# A nanobody against a Sphingomonas DUF695 protein

The target is a DUF695 domain-containing protein from Sphingomonas, possibly just one domain of it. Its site spans several strands, adjoining loops and a helical stretch.

Target sequence: MSDVGPDADGWLFLTSAAGETPIIARVRAQPPSEVEREENPDLVVIRWPFEAEAGAFPGEDLLAEMTAFEEQLFAAMDHDGWGTGVAVITANGAREWRIYTQDFERFQEGLNEALAGAAPYPLEFATFEDPDWTAYTELTRGTA

Starting nanobody: EVQLVESGGGLVQAGGSLRLSCVASGIRSPLYFMAWYRQPPGNERDWVATILNVNTNYADSVKGRFTVSRDNAKNTLYLQMNSLEPEDTATYYCWDHLYMIWGQGTLVTVSS

Modelled complex:
Amino acid sequence: MSDVGPDADGWLFLTSAAGETPIIARVRAQPPSEVEREENPDLVVIRWPFEAEAGAFPGEDLLAEMTAFEEQLFAAMDHDGWGTGVAVITANGAREWRIYTQDFERFQEGLNEALAGAAPYPLEFATFEDPDWTAYTELTRGTA
Amino acid sequence: EVQLVESGGGLVQAGGSLRLSCVASGIRSPLYFMAWYRQPPGNERDWVATILNVNTNYADSVKGRFTVSRDNAKNTLYLQMNSLEPEDTATYYCWDHLYMIWGQGTLVTVSS
Repeated sequence: MSDVGPDADGWLFLTSAAGETPIIARVRAQPPSEVEREENPDLVVIRWPFEAEAGAFPGEDLLAEMTAFEEQLFAAMDHDGWGTGVAVITANGAREWRIYTQDFERFQEGLNEALAGAAPYPLEFATFEDPDWTAYTELTRGTA
Repeated sequence: EVQLVESGGGLVQAGGSLRLSCVASGIRSPLYFMAWYRQPPGNERDWVATILNVNTNYADSVKGRFTVSRDNAKNTLYLQMNSLEPEDTATYYCWDHLYMIWGQGTLVTVSS
């Protein structure tokens, strides 16, 4: 069970900037089908803020901790089907995981079970109705 | 299609005030994570202020003079700029982090 290598299959690696603030992202390459959009109309943004000077990337120890969280999250979603990850974005002193889900309550139950027994992560959550997946399609069109 | 349109720029004398607006269209949800940037003539875009949910943060150069706010009923982000100085001269841009889009900008010129 080696580490997950680069996510070339199924993911786009994007770099951009908002002014002088760098944005580094992994974005799901495959657009959703109409059925996938209809079944997953809610967007969840999980945000992990960190102390960053000069808009920096997380240091090695923090990145390892974030990677462990991400692996638990994606494995649980893949196994139990309560969400699908579409982007991982590092910008503005935080890392974000963007997930579409059928509803937030089911997402919350799944995540809580997946993280049971793990050390608490410093996560913030925001939820949005986005049945057209506009926040995803705007990412794949690029930003300036 | 999500669009941001800034307005409210213009010519103002040092010490004066302006309020900028950024109207978002094509969105279904409240404004969540938005920012103001500015681009002085011949320079790069500099961060000015951010509103993330209910929290606001400001660049040191504008703290105490600028206030960011929003009105979700109107899908509008505001920047109240007081005690303007010539170095505040720039094109001001609205940024929406969720959609990762810019507005077209509104020019503010502060004369001495």

Numbering is sequential along each chain and follows no antibody scheme. All structures and effects here are computed, and none is confirmed by experiment. Each mutant is compared with the baseline, the best design up to that point.

## CDR1, CDR2 and target Phe128

The modeled complex suggests that Pro30Glu, in CDR1, tightens binding, and the substitution is carried forward. Proline has no steady target contact, and glutamate only grazes target Phe128. The contacts do not explain the gain, though removing proline may relax the loop.

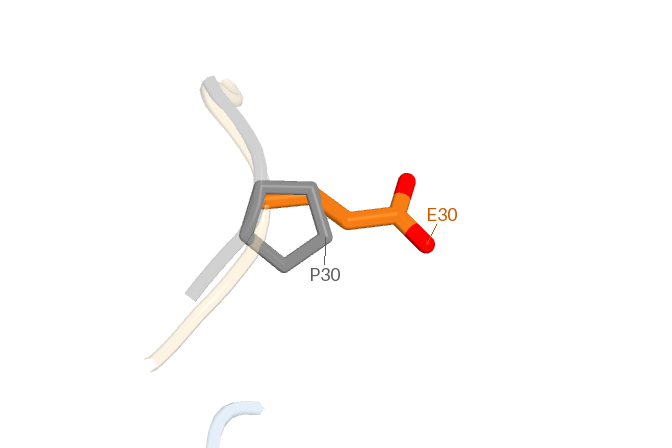
Pro30Glu, with no target residue near enough to draw; close-ups show the old side chain in gray, the new in orange and target residues in blue. Only one of the repeated predictions is pictured each time, with dashes for its possible hydrogen bonds; a bond that most other predictions lack is treated as absent in the text.

What Asn53Gly produces in CDR2 is much weaker predicted binding, with no reliable placement on the target. Asparagine makes no lasting contact, so its role may be to support the loop, which glycine could leave too flexible.

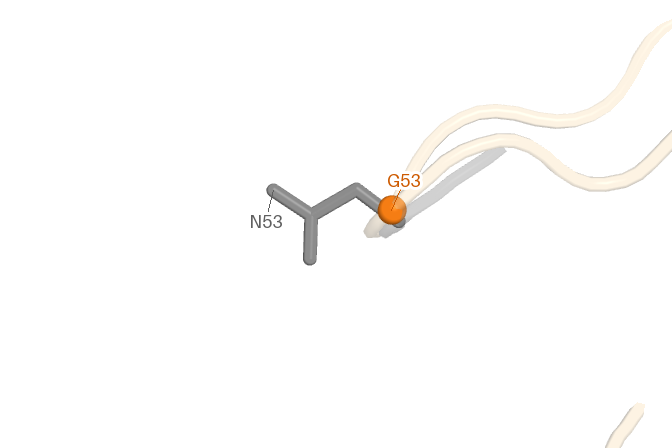
Asn53Gly laid onto the baseline pose, with no target residue near enough to draw.

Predicted affinity increases following Ser29Asn, which joins the baseline. Both CDR1 side chains rest against target Phe128, but asparagine adds a hydrogen bond to the backbone of target Glu129, probably thanks to its longer reach. Binder framework Trp47 also gains a backbone hydrogen bond to target Glu20.

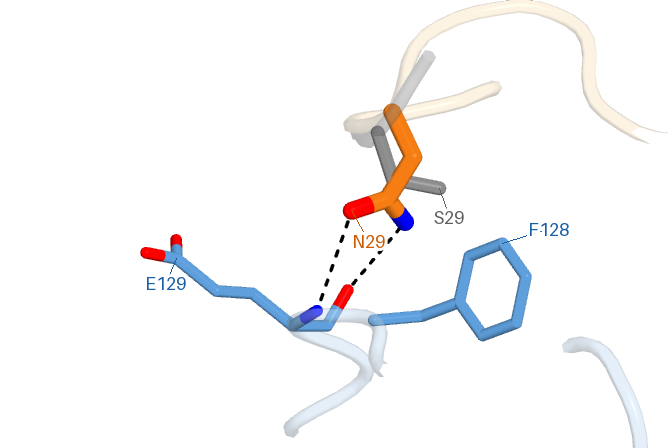
Ser29Asn beside target Phe128 and Glu129.

The model suggests that Tyr32Arg, also in CDR1, greatly loosens binding. Tyrosine covers target Ala126 and Phe128, whereas arginine gives up Ala126 and hydrogen-bonds to the backbone of target Thr127. Binder Phe33 and Tyr37 lose contacts too. A flexible, charged chain seems a poor substitute for a ring on this nonpolar patch.

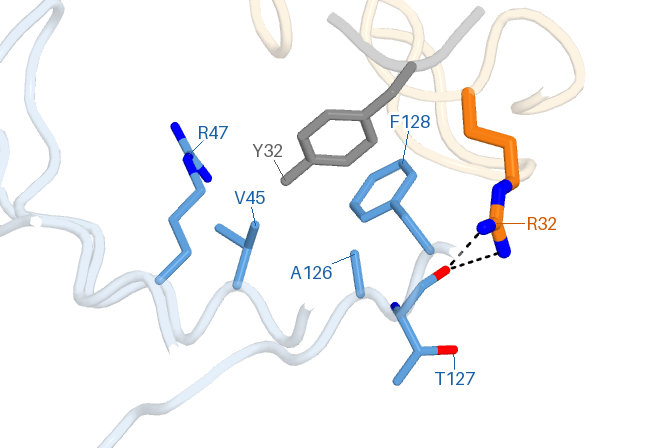
Tyr32Arg with target Val45, Arg47, Ala126, Thr127 and Phe128.

## CDR3 on the helix and strands

Tyr99Lys produces far weaker predicted binding and leaves the pose uncertain. The tyrosine lies along target Thr134, Ala135 and Glu138 in the helix. Lysine could in principle pair with Glu138, but the broad ring appears to matter more than charge.

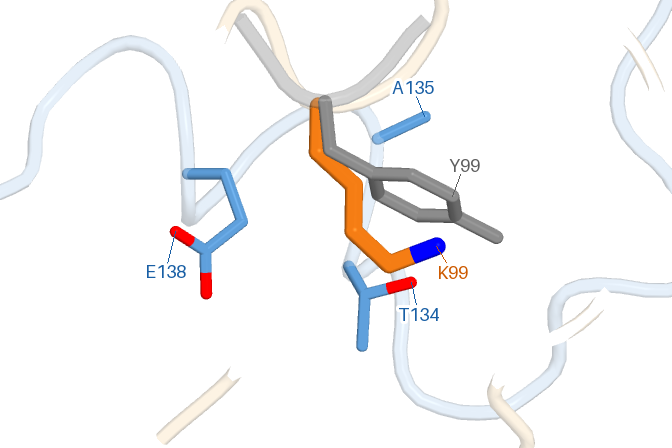
Tyr99Lys at target Thr134, Ala135 and Glu138.

Computed affinity drops sharply following Trp95Tyr, and the model finds no dependable pose. Tryptophan sits against target Ala18 and Ile23. The smaller, more polar tyrosine may cover this hydrophobic spot incompletely.

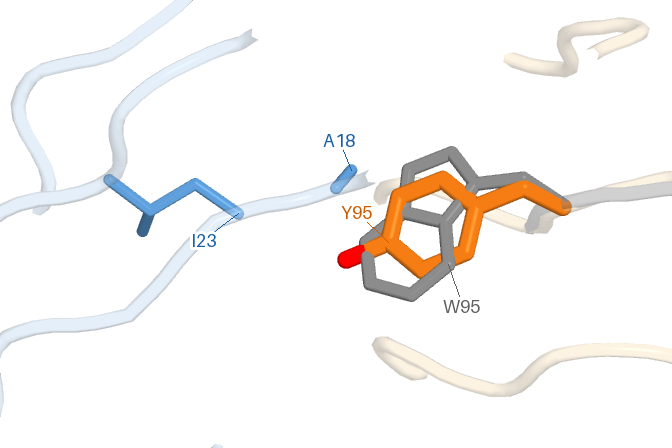
Trp95Tyr laid onto the baseline pose, with target Ala18 and Ile23.

## Around target Arg47 and Asn92

Modeling suggests that Leu52Ser, in CDR2, loosens binding. Leucine leans on target Arg47, whose long side chain offers some nonpolar surface, while serine holds no contact and is probably too short. Binder Phe33 also parts from target Asn92, and binder Trp47 loses its bond to target Glu20.

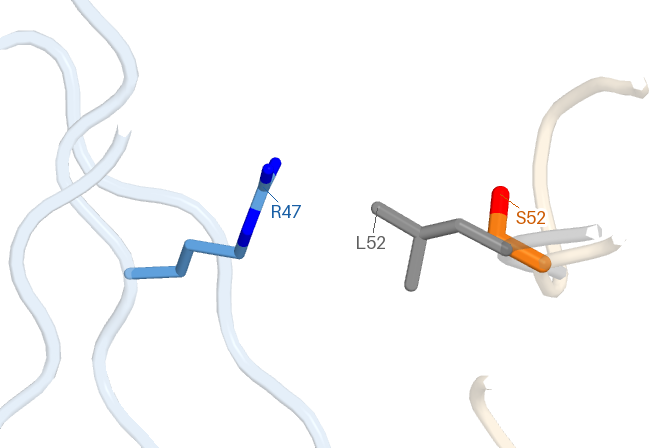
Leu52Ser beside target Arg47.

What Phe33Glu produces in CDR1 is tighter predicted binding, and this mutant becomes the baseline. Phenylalanine merely lies against target Asn92, while glutamate hydrogen-bonds to it. That polar pairing apparently outweighs the like charge of nearby target Glu96.

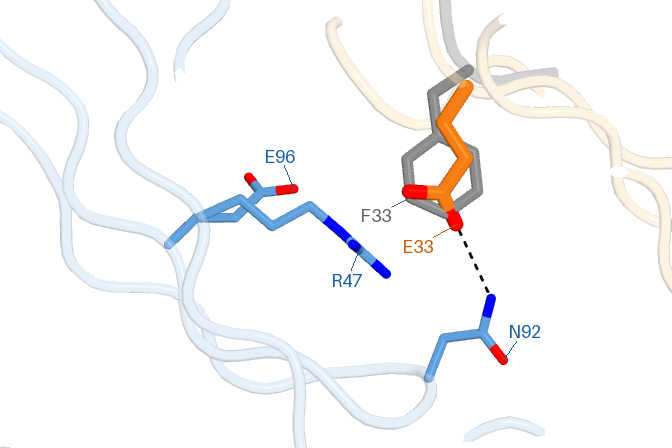
Phe33Glu with target Arg47, Asn92 and Glu96.

Predicted affinity falls steeply following Glu33Thr. Threonine removes the like-charge encounter but keeps no target contact, suggesting that a polar group helps only if it reaches Asn92. Hydrogen bonds from binder framework Tyr37 to target Thr21, and from binder Arg45 and Trp47 to target Glu20, also disappear.

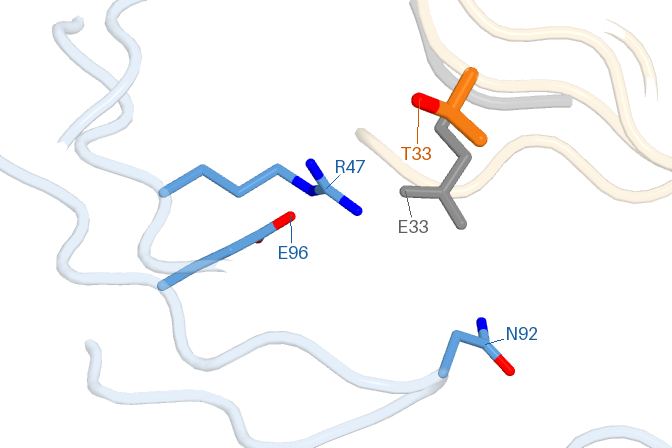
Glu33Thr with target Arg47, Asn92 and Glu96.

The modeled complex indicates that Tyr32His loosens binding. The smaller ring keeps target Phe128 but loses Ala126, as arginine does, and binder Glu33 no longer bonds to target Asn92. Aromatic character alone seems insufficient.

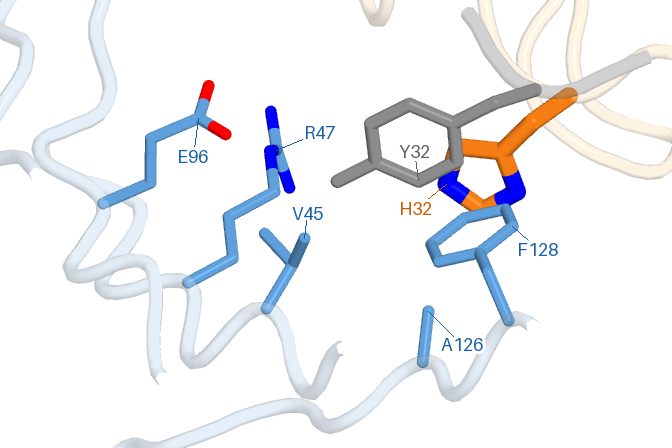
Tyr32His with target Val45, Arg47, Glu96, Ala126 and Phe128.

## The helix and the CDR1 and CDR2 flank

Tyr99Arg produces weaker predicted binding. Arginine hydrogen-bonds to target Thr134 and still lies against Glu138, but loses Ala135. Binder Val2 picks up helix contacts while the three framework bonds to target Glu20 and Thr21 vanish, hinting that the nanobody shifts. Arginine's flat end may imitate the ring better than lysine does, though only partly.

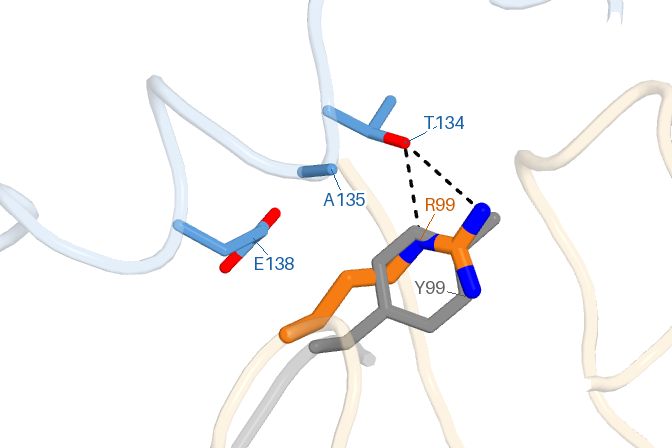
Tyr99Arg at target Thr134, Ala135 and Glu138.

Modeled affinity decreases following Thr50Asp in CDR2. Threonine just brushes target Asn92, and aspartate has no stable contact. Binder Glu33 trades its Asn92 bond for a salt bridge with target Arg47, and two framework hydrogen bonds are lost. The added negative charge may push Glu33 away from a more useful partner.

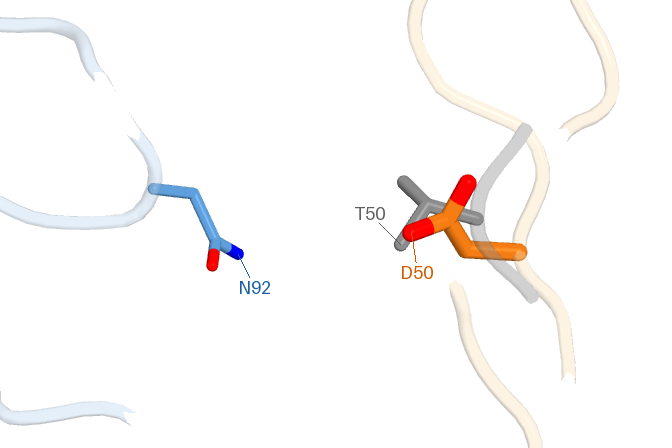
Thr50Asp near target Asn92.

The model suggests that Tyr32Glu loosens binding severely. Again target Phe128 is retained and Ala126 lost, along with the bonds from binder Glu33 to target Asn92 and binder Tyr37 to target Thr21. Since either charge fares badly here, tyrosine's coverage of the patch is the likelier requirement.

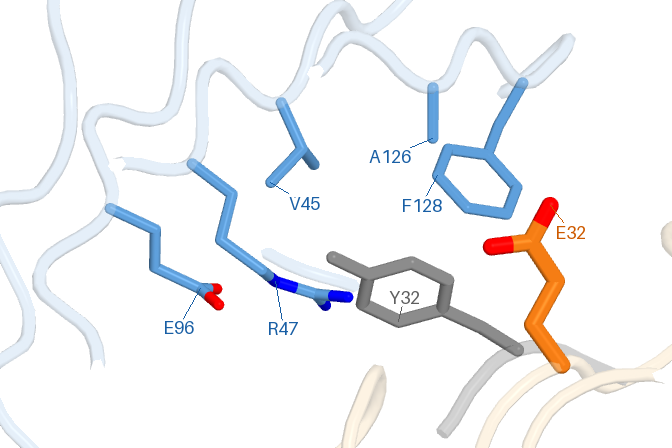
Tyr32Glu with target Val45, Arg47, Glu96, Ala126 and Phe128.

What Asn29Arg produces is weaker predicted binding. Arginine stays against target Phe128 but lacks the bond to the Glu129 backbone, and neighboring binder Arg28 leaves target Pro131. With serine apparently too short and arginine too long, asparagine seems to fit the gap.

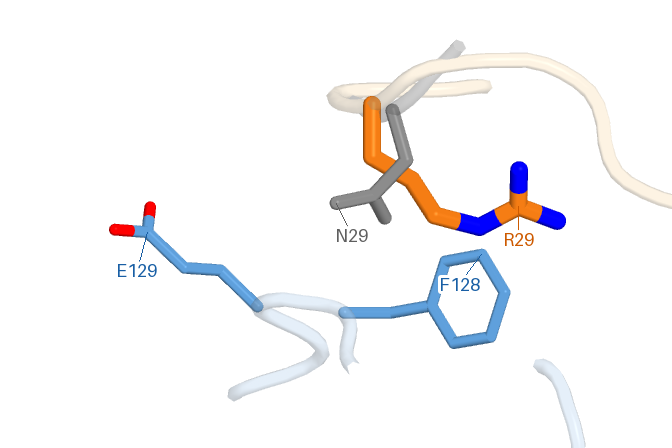
Asn29Arg beside target Phe128 and Glu129.

## CDR3 between strand and helix

Predicted affinity decreases greatly following Leu98Tyr. Leucine nestles against target Phe128 and Ala135 and makes a backbone hydrogen bond with target Arg98. Tyrosine keeps all of these, adding contact with target Leu43 and a hydrogen bond to target Asp130. However, binder Asn29 leaves Phe128 and binder Tyr37 loses its bond to the target Ala18 backbone. The bulkier ring may gain local contacts by unseating the rest of the nanobody.

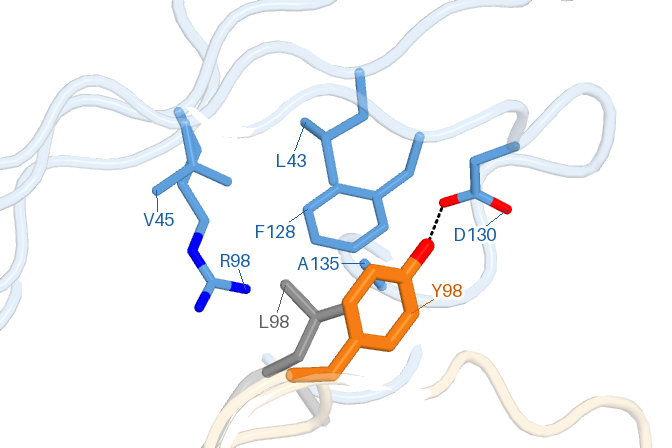
Leu98Tyr among target Leu43, Val45, Arg98, Phe128, Asp130 and Ala135.

The modeled complex suggests that Ile101Leu leaves binding essentially unchanged, so the baseline keeps isoleucine. It only skims target Glu138, and leucine makes no persistent contact, consistent with a peripheral position.

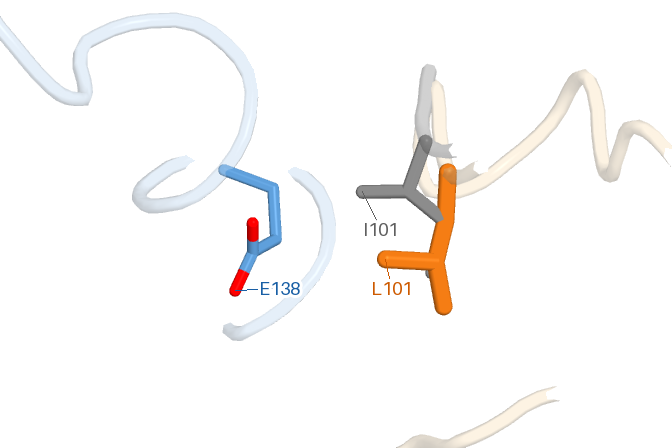
Ile101Leu near target Glu138.

## What this target wants

The best design combines Ser29Asn, Pro30Glu and Phe33Glu, all in CDR1. It is predicted to bind far better than the start, with moderate confidence in the modeled interface.

Final nanobody: EVQLVESGGGLVQAGGSLRLSCVASGIRNELYEMAWYRQPPGNERDWVATILNVNTNYADSVKGRFTVSRDNAKNTLYLQMNSLEPEDTATYYCWDHLYMIWGQGTLVTVSS

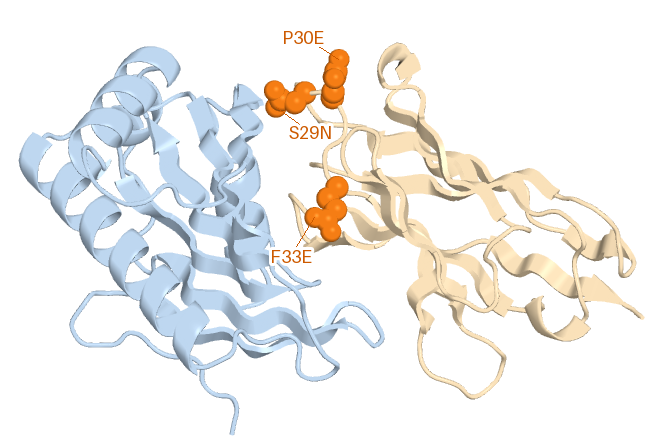
The whole final complex, with the target pale blue, the binder pale orange and side chains that differ from the start as orange spheres.

The predictions favor well-fitted aromatic and nonpolar side chains on the binder: Trp95 over target Ala18 and Ile23, Leu98 against Phe128 and Ala135, Tyr99 along the helix, Tyr32 across Ala126 and Phe128, and Leu52 on Arg47. Binder His97, Met100 and the framework face toward target Ala18 to Thr21 also contribute contacts, but are untested by substitution.

Polar side chains are favored where their length matches a partner: binder Asn29 for the target Glu129 backbone, and binder Glu33 for target Asn92. Binder Glu30 and Asn53 are preferred for reasons the contacts leave open.

In the binder, the predictions argue against charged or smaller replacements for the interface aromatics, tyrosine's bulk at 98, arginine at 29, short side chains at 33 and 52, aspartate at 50 and glycine at 53. A new hydrogen bond or salt bridge does not ensure tighter predicted binding when established contacts are lost with it.